Antibody Fv variants against human RecQ-mediated genome instability protein 2

The target was human RecQ-mediated genome instability protein 2: AAAADSFSGGPAGVRLPRSPPLKVLAEQLRRDAEGGPGAWRLSRAAAGRGPLDLAAVWMQGRVVMADRGEARLRDPSGDFSVRGLERVPRGRPCLVPGKYVMVMGVVQACSPEPCLQAVKMTDLSDNPIHESMWELEVEDLHRNIP

The starting Fv, with VH and VL each numbered sequentially: VH: QVQLQESGPGLVKPSETLSLTCTVSGFDIRKDNWHWVRQAPGKGLEWLGVIYSSGSTDYNTPFTSRLTISVDTSKNQFSLKLSSVTAADTAVYYCARQYISYFDHWGQGTLVTVSS VL: EIVLTQSPDFQSVTPKEKVTITCRASQSYQKGLHWYQQKPDQSPKLLIKHATRLESGIPSRFSGSGSGTDFTLTINSLEAEDAATYYCQQRVNYIFTFGQGTKLEIK

Computed backbone of the complex, before any changes:
Amino acid sequence: AAAADSFSGGPAGVRLPRSPPLKVLAEQLRRDAEGGPGAWRLSRAAAGRGPLDLAAVWMQGRVVMADRGEARLRDPSGDFSVRGLERVPRGRPCLVPGKYVMVMGVVQACSPEPCLQAVKMTDLSDNPIHESMWELEVEDLHRNIP
Amino acid sequence: QVQLQESGPGLVKPSETLSLTCTVSGFDIRKDNWHWVRQAPGKGLEWLGVIYSSGSTDYNTPFTSRLTISVDTSKNQFSLKLSSVTAADTAVYYCARQYISYFDHWGQGTLVTVSS
Amino acid sequence: EIVLTQSPDFQSVTPKEKVTITCRASQSYQKGLHWYQQKPDQSPKLLIKHATRLESGIPSRFSGSGSGTDFTLTINSLEAEDAATYYCQQRVNYIFTFGQGTKLEIK
């Protein structure tokens, strides 16, 4: 992916290895993200912890609208857009309204509507448990990151 | 501080269109999802619909043919129109802000009576 | 059909009692069930989010439990100001649904 950077902002004075993509909800990008392109961070000040780098993320959502490699997806917390799907393997079969998908992508924008440049997309429509678990998976991840 | 305030006529005639506006202060309306919820006298809460930050909408099934929710970003307001009202539409109408999958802020509510 | 069924519809309660209200969901959304309190002539107020997480500023006598389809709101040692109507709420399949409500009154 174009945003696969081995070095991202982390705790002061420490050069960190490349972080795995974070699981996030659209709301977290809209309200809790700070910084800008190439330097997005997710604030955790309310929990008394330092911010997390937001280079690549995992997001899930139901396809609301799709057109020529772009899509609007909806998760429990709202909408986000995804671009570059024409270059993602097996991405086009997933671009049908009503499909439930998982996207790994690079954060392009956070507010008012989050936007990702897609790196990977997977159709999760076959098992409805994925959609019912996503909100909890995101919360669980964030509670367990030091 | 975020505040939501409903406004509109308190009396609407049967068969006409009920129209309400929610004014949002202390927060940029473009950044969230905004809901209408109503409560008939002595009854429970009934979700009507949402307008997402994207401009898309979802409506509760019984209202899909009669309900329109819209946003005016220049006034930091969103609105409800419910067509072809009957006495069954008499209720207190609330606007609310979504956070994640729940409602973290509510307006004070406004009573709308449908009566000839 | 997405339905939340609360029990009981109404309960007269004595201060300092432990009070339990239930909510049964027709469809599971794991812990995606939230509780609100509505006092007379007031807007609803969020009490508990994600089944068990107390909202900031809510007294610790309130607690929630459950997952899947069966959920409980507990008021441990009821106070007079807890007389209100309580609602559960879920989001499933883009639909936001409230339970029918449980009204608590002080004896």
């Amino acid at each position: 992916a174009a945003a696969a950077d081995s070095f991202s902002g982390g705790p002061a004075g420490v050069r960190l290895p490349r972080s795995p993509p974070l699981k996030v909800l659209a709301e977290q990008l809209r309200r809790d993200a700070e910084g800008g392109p190439g330097a997005w961070r997710l604030s955790r000040a309310a929990a008394g912890r330092g911010p997390l780098d937001l280079a690549a993320v995992w997001m899930q959502g139901r396809v609301v609208m799709a057109d020529r490699g772009e899509a609007r997806l909806r998760d429990p917390s709202g909408d986000f857009s995804v671009r570059g799907l024409e270059r993602v393997p097996r991405g086009r079969p997933c671009l049908v309204p009503g499909k439930y998908v998982m996207v790994m992508g690079v954060v392009q924008a956070c507010s008012p509507e989050p936007c990702l440049q897609a790196v990977k997309m997977t159709d999760l429509s076959d098992n409805p448990i994925h959609e019912s678990m996503w909100e909890l998976e995101v919360e669980d991840l964030h509670r367990n990151i030091p | 501080q975020v505040q939501l305030q409903e406004s509109g006529p308190g009396l609407v005639k049967p068969s006409e269109t009920l129209s309400l506006t929610c004014t949002v202060s202390g927060f940029d309306i473009r950044k969230d999802n905004w809901h209408w919820v109503r409560q008939a006298p002595g009854k429970g809460l009934e979700w009507l619909g949402v307008i997402y930050s994207s401009g898309s909408t979802d409506y509760n099934t019984p209202f899909t043919s009669r309900l329109t929710i819209s946003v005016d970003t220049s006034k930091n307001q969103f609105s409800l129109k419910l067509s072809s009202v009957t006495a069954a539409d008499t209720a207190v109408y609330y606007c609310a802000r979504q956070y994640i999958s729940y409602f973290d802020h509510w307006g004070q509510g406004t009573l709308v009576t449908v009566s000839s | 059909e997405i339905v939340l069924t609360q029990s009981p519809d109404f309960q007269s309660v004595t201060p300092k009692e432990k009070v339990t209200i239930t909510c049964r969901a027709s469809q599971s959304y794991q812990k995606g069930l939230h509780w609100y309190q509505q006092k007379p002539d007031q807007s609803p107020k969020l009490l508990i989010k994600h089944a068990t997480r107390l909202e900031s500023g809510i007294p610790s006598r309130f607690s929630g439990s459950g997952s899947g389809t069966d959920f409980t709101l507990t008021i441990n040692s009821l106070e007079a100001e807890d007389a209100a109507t309580y609602y559960c709420q879920q989001r499933v399949n883009y639909i936001f649904t409230f339970g029918q409500g449980t009204k608590l009154e002080i004896k």

Every structure and every effect on binding described here was computed, not measured.

The first variant was VL R91→M in CDR-L3, where the arginine lay against target P76 and hydrogen-bonded to the backbone of D75. Computed binding went down, and the starting design remained the template. Methionine kept the P76 contact but not the hydrogen bond, suggesting that packing alone did not replace what arginine offered.

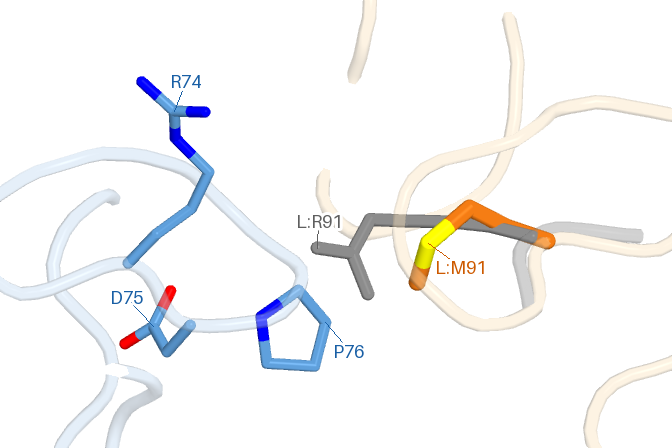
VL R91→M, with the old side chain gray, the new one orange and target R74, D75 and P76 blue. These views use one predicted model apiece and draw its polar contacts as dashes; the text goes by what most predictions agree on, which may be fewer bonds.

Next came VH D32→E + VH I100→V + VL Q30→I + VL R91→S. In that order, the old residues contacted target R30 and R31, L25 and E135, S132 and M133, and D75 and P76. The variant roughly matched the template in silico and was not kept. It docked differently, with VH E32 paired to target R41 and VH V100 against E34 and P51, so it said little about the original site.

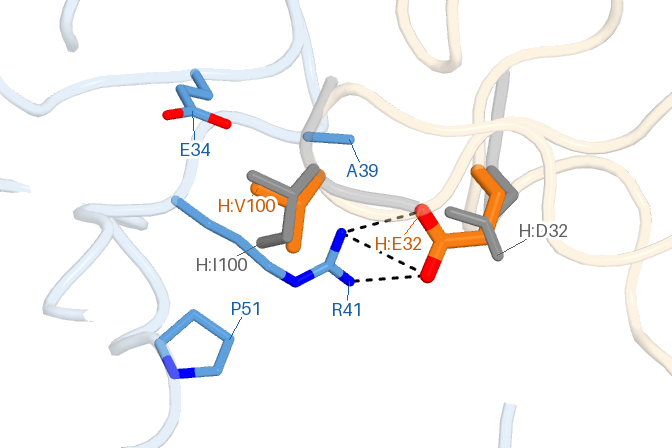
VH I100→V + VH D32→E with target E34, A39, R41 and P51, the old binder overlaid on the new pose.

VH S56→K changed a CDR-H2 serine that only grazed target R72, R74 and D79. The edit was predicted to impair binding severely and was dropped. No reliable docking remained, plausibly because a long, positive side chain was a poor fit beside two arginines.

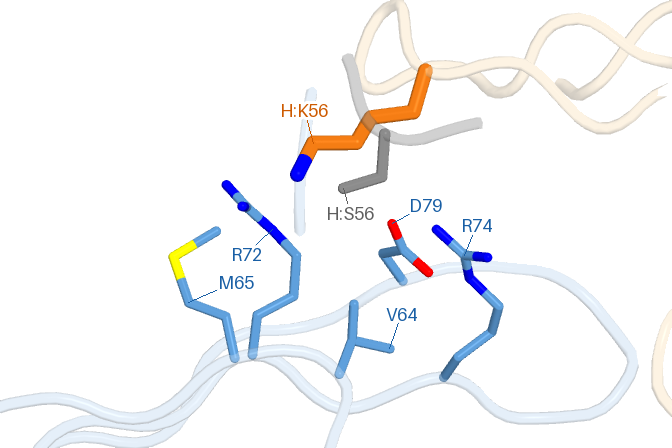
VH S56→K with target V64, M65, R72, R74 and D79.

In CDR-H1, VH K31→D reversed the charge of a residue whose backbone hydrogen-bonded to target R30. Computed binding fell sharply, and the Fv could not be placed with confidence. The contacts did not explain this, since aspartate could have offered the same backbone bond.

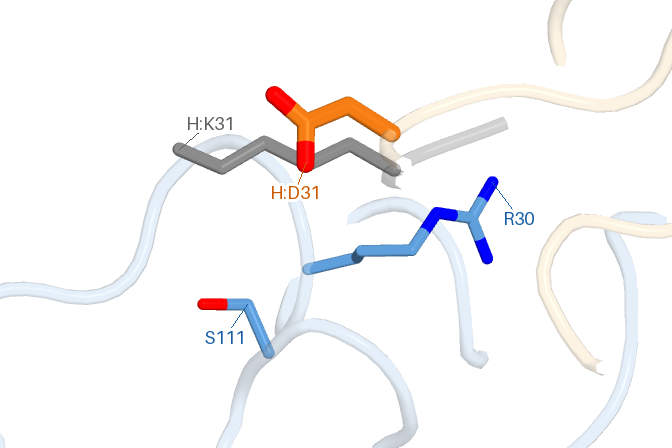
VH K31→D beside target R30 and S111.

VH K31→W + VH Y52→Q + VH Y99→D + VL H50→Y spanned several loops. Alongside the lysine's bond to target R30, VH Y52 had covered target R74, G78 and D79, VH Y99 had rested on E27 and R31, and VL H50 had hydrogen-bonded to E135 and E139. The variant underperformed the template by a wide margin in silico. Its placement was uncertain, and no single edit could be blamed.

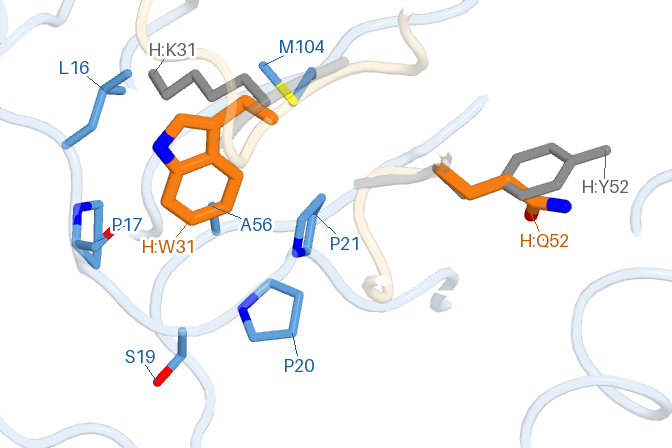
VH K31→W + VH Y52→Q with target L16, P17, S19, P20, P21, A56 and M104, the old binder overlaid on the new pose.

On its own, VH D32→E lengthened the CDR-H1 acid that formed salt bridges with target R30 and R31 near E27. Computed binding probably went down, so aspartate stayed. Glutamate kept both bridges and the nearby like charge, while VL Y94 lost a hydrogen bond to target R62. No clear local cause emerged.

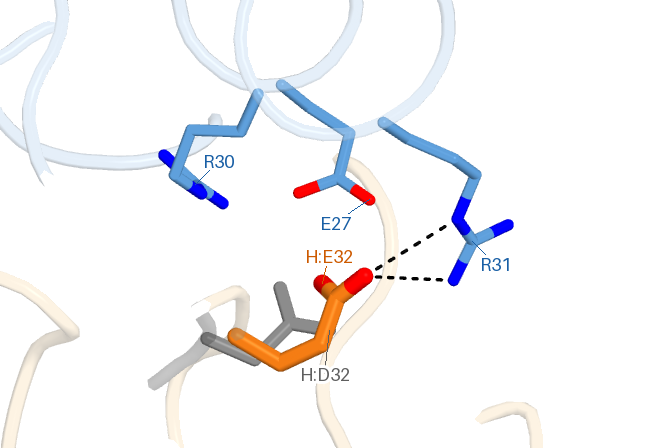
VH D32→E among target E27, R30 and R31.

VH I100→T placed a hydroxyl in CDR-H3, where isoleucine had packed against target L25 and E135. It was predicted to improve binding slightly and entered the template. Threonine still touched E135 and now hydrogen-bonded to it, while its backbone bonded to target E27. A polar group probably suited this acidic spot, although the loss of the bond from VL H50 to E135 may have limited the gain.

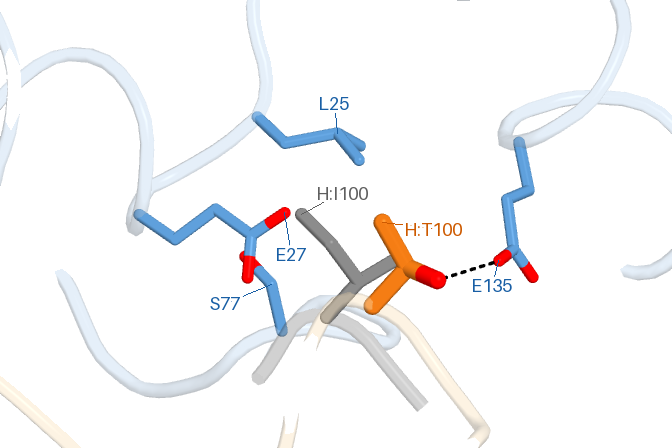
VH I100→T with target L25, E27, S77 and E135.

VL R91→Y put a ring in place of the CDR-L3 arginine, which in this template simply rested on target P76. The edit was predicted to be harmful and was left out. Tyrosine also met P76, but the CDR-L1 contacts around target E131 and S132 shifted. With no D75 bond to lose this time, the likelier link to the methionine result was the removal of positive charge near target acids.

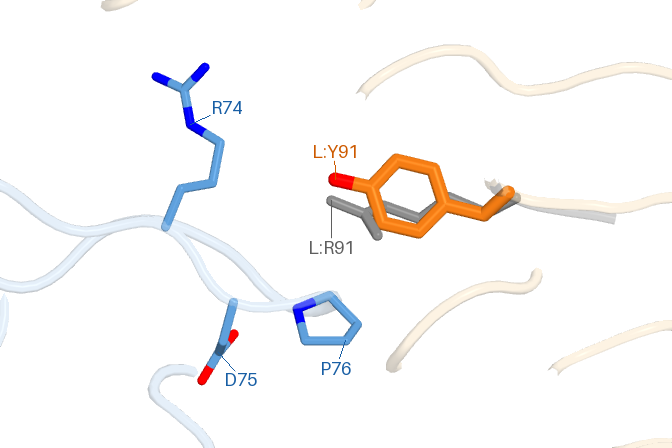
VL R91→Y beside target R74, D75 and P76.

VH S101→R enlarged a CDR-H3 serine that held target E135 through both its backbone and its hydroxyl. Computed binding dropped steeply, leaving no dependable pose. Although arginine complements glutamate in charge, it was probably too large for such a close approach.

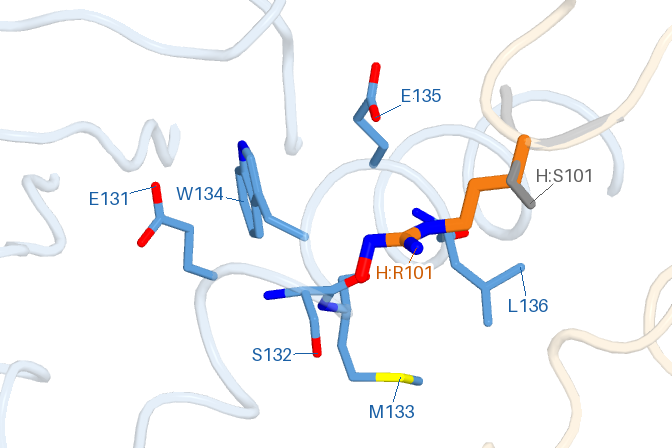
VH S101→R with target E131, S132, M133, W134, E135 and L136, the old binder overlaid on the new pose.

Another variant combined VH N33→L + VH Y52→Q + VL R53→Y + VL Y94→E. The asparagine had bonded to the backbone of target S77, and the arginine had paired with E139. Both tyrosines had touched target R74, the VH one also meeting G78 and the VL one R62. Together the edits were predicted to be very harmful. No convincing complex formed, perhaps because several anchors changed at once.

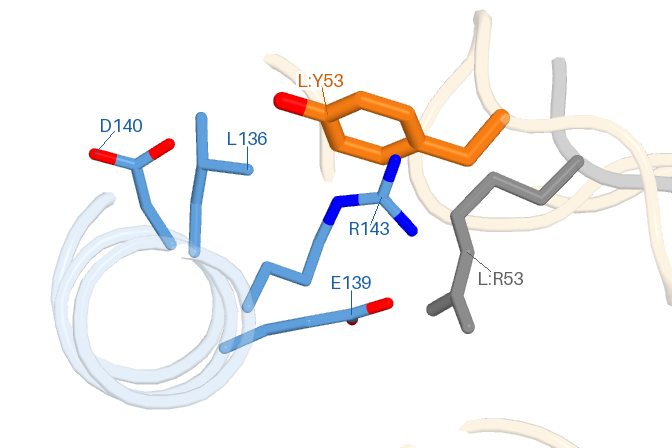
VL R53→Y with target L136, E139, D140 and R143.

VH Q98→L removed a CDR-H3 amide that hydrogen-bonded to the backbone of target P76, from a residue whose own backbone bonded to target R31. This variant greatly underperformed in silico, and glutamine was retained. The docking became unreliable, consistent with a need for the side-chain hydrogen bond that leucine cannot make.

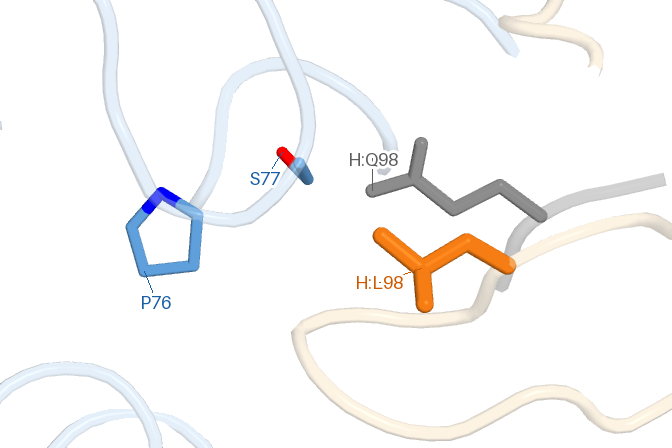
VH Q98→L beside target P76 and S77.

In CDR-L1, VL Q30→G deleted a side chain that hydrogen-bonded to target S132 and lay against S132 and M133. The edit was predicted to impair binding and was not adopted. Glycine hardly reached either residue, so lost packing and a looser loop were both plausible causes.

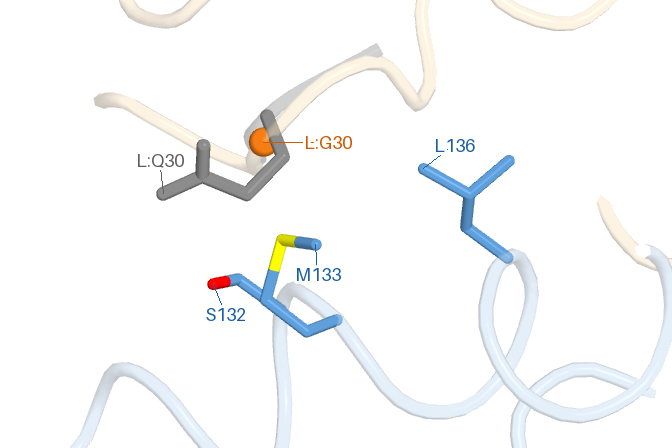
VL Q30→G with target S132, M133 and L136.

Further along that loop, VL G32→I added a side chain where glycine had made no lasting target contact. Computed binding went up substantially, and the edit joined VH T100 in the template. Isoleucine packed against target E135 and L136, and VL H50 regained its hydrogen bond to E135. The branched hydrophobic group probably filled an empty space against the target helix.

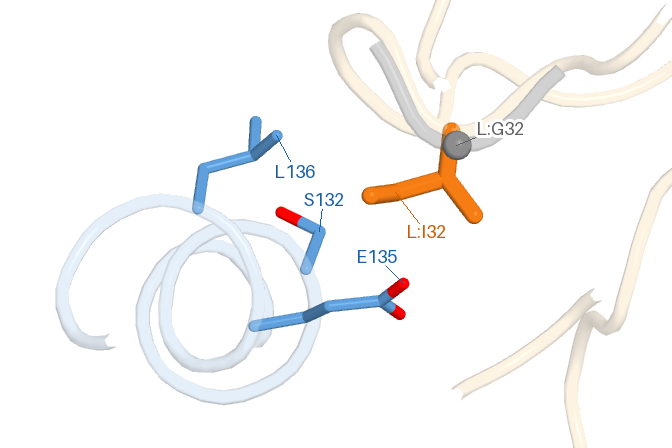
VL G32→I with target S132, E135 and L136.

VH D32→E + VH Y52→R + VL Y29→L + VL R53→T followed. The old residues had respectively bridged target R30 and R31, covered R74, G78 and D79, touched S132, and paired with E139. The set was predicted to impair binding greatly and was discarded. VH E32 kept its bridges and VH R52 lay against the like-charged target R74, while VL L29 and VL T53 largely lost touch with the target. The individual effects could not be separated.

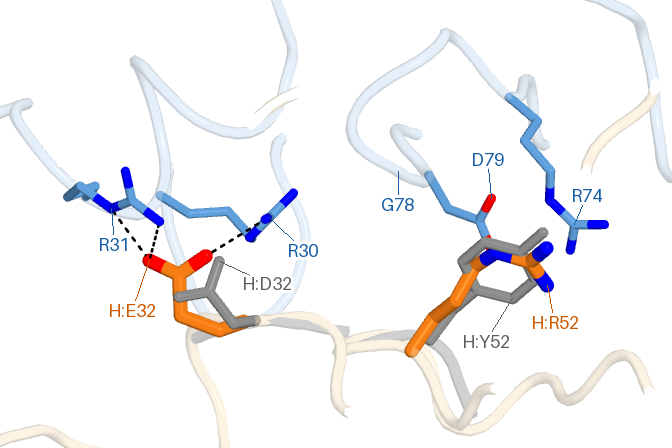
VH Y52→R + VH D32→E with target R30, R31, R74, G78 and D79.

VL K31→M replaced a CDR-L1 lysine that only brushed target L136. It underperformed the template in silico, so lysine stayed. Methionine packed against target M133 and L136, but across the interface CDR-H2 lost contacts with target R72, G78 and P112 while gaining one with R74. The added local packing did not account for the result.

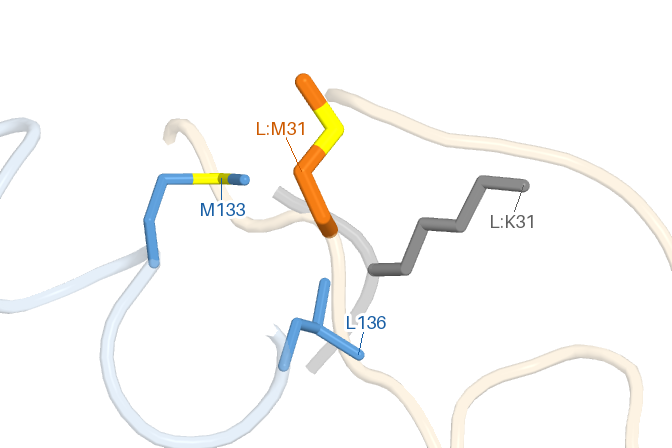
VL K31→M beside target M133 and L136.

The next variant carried VH R30→S + VH Y52→R + VH Y99→A + VL Q30→N. The arginine had skimmed target P112, VH Y52 had covered target R74, G78 and D79, VH Y99 had lain on E27 and R31, and the glutamine had met S132 and M133. This variant outperformed the template in silico and replaced it. VH R52 packed against target R74 despite their shared charge, VH S56 traded its bond to target R72 for bonds to R74 and D79, and VL N30 touched S132 and L136. VH S30 and VH A99 made little contact. No edit could take the credit alone, particularly as VH R52 and the same serine bonds had also appeared in a strongly disfavored variant.

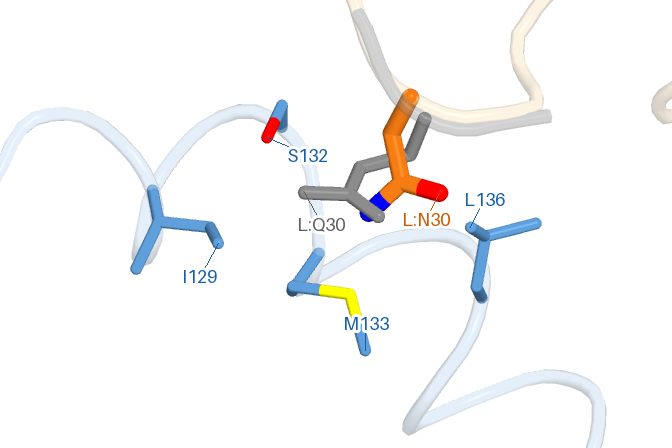
VL Q30→N with target I129, S132, M133 and L136.

VL N30→L exchanged the new CDR-L1 asparagine, which sat against target S132 and L136, for a nonpolar residue of similar size. The edit was predicted to be harmless but offered no gain, and the template stood. Leucine kept the S132 contact. Taken with the glycine result, this suggested that having a side chain here mattered more than its polarity.

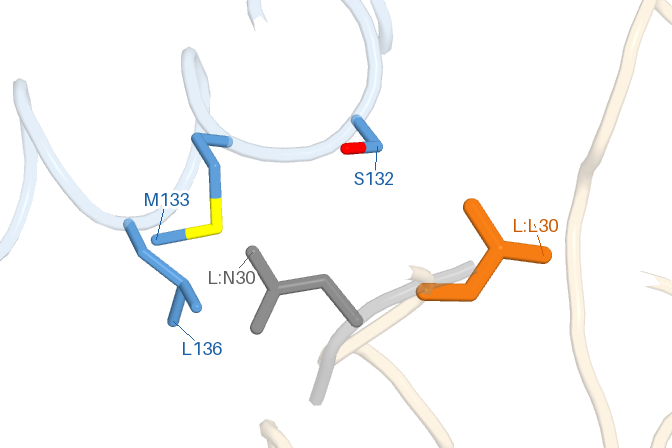
VL N30→L with target S132, M133 and L136.

VH D32→E + VL Y29→L + VL R53→T + VL Y94→F altered residues that respectively contacted target R30 and R31, S132, E139 and R143, and R62 and R74. Computed binding stayed about level, and the edits were not carried forward. Glutamate and phenylalanine preserved the main contacts, whereas leucine and threonine largely gave theirs up. New interactions, including a salt bridge from VL R91 to target E135, may have compensated. The first three edits had earlier accompanied a large predicted loss, so their effect may have depended on the surrounding sequence.

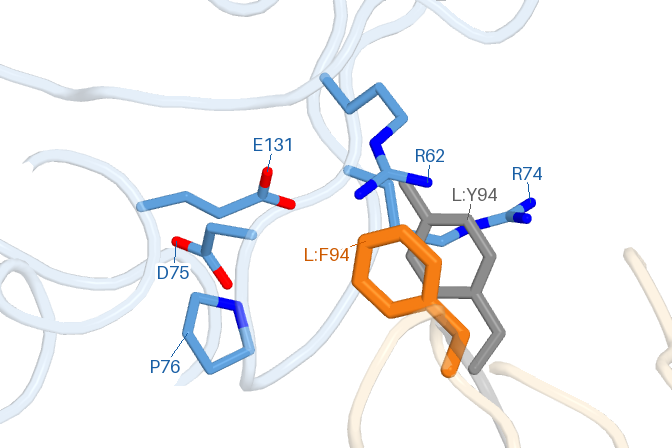
VL Y94→F with target R62, R74, D75, P76 and E131.

The best design overall carried VH R30→S + VH Y52→R + VH Y99→A + VH I100→T + VL Q30→N + VL G32→I. It far outperformed the start in silico, with a confidently predicted interface.

Its sequence was: VH: QVQLQESGPGLVKPSETLSLTCTVSGFDISKDNWHWVRQAPGKGLEWLGVIRSSGSTDYNTPFTSRLTISVDTSKNQFSLKLSSVTAADTAVYYCARQATSYFDHWGQGTLVTVSS VL: EIVLTQSPDFQSVTPKEKVTITCRASQSYNKILHWYQQKPDQSPKLLIKHATRLESGIPSRFSGSGSGTDFTLTINSLEAEDAATYYCQQRVNYIFTFGQGTKLEIK

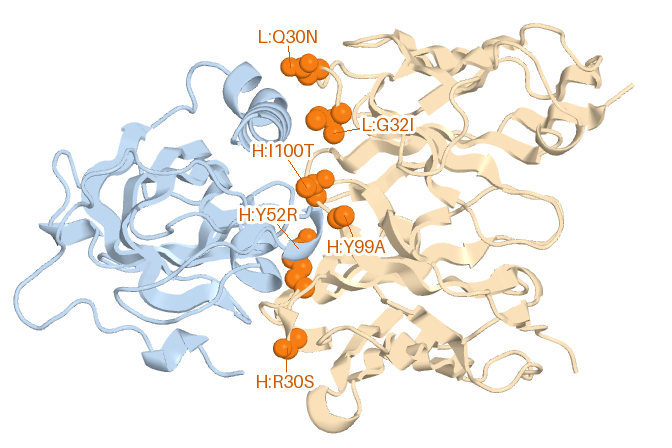
The whole final complex, with the target pale blue, the binder pale orange and side chains that differ from the start as orange spheres.

Along the target helix bearing S132, E135, L136 and E139, the predictions favored close packing combined with compact hydrogen-bonding groups. The clearest single gain came from a branched hydrophobic residue, VL I32. Small hydroxyl side chains at VH T100 and VH S101 suited target E135, with VL H50 bonding to both E135 and E139. VL position 30 accepted either asparagine or leucine.

Around target R74 to D79, the favored design kept amides at VH Q98 and VH N33 for the target backbone, a small serine at VH S56, an acid at VH D58, arginine at VL R91 and an aromatic ring at VL Y94. Target R30 and R31 were met by VH D32, with aspartate probably preferable to glutamate. Of these positions, VH N33, VH D58 and VL Y94 were never tested alone, so their roles rested mainly on modelled contacts.

The predictions disfavored long, positive side chains at VH 56 and 101, leucine at VH 98, aspartate at VH 31, glycine at VL 30, methionine at VL 31, and methionine or tyrosine at VL 91. Neither an opposite charge nor extra hydrophobic contact was enough by itself to raise computed binding. The single edits that helped added a well-fitting contact while leaving most of the polar network in place.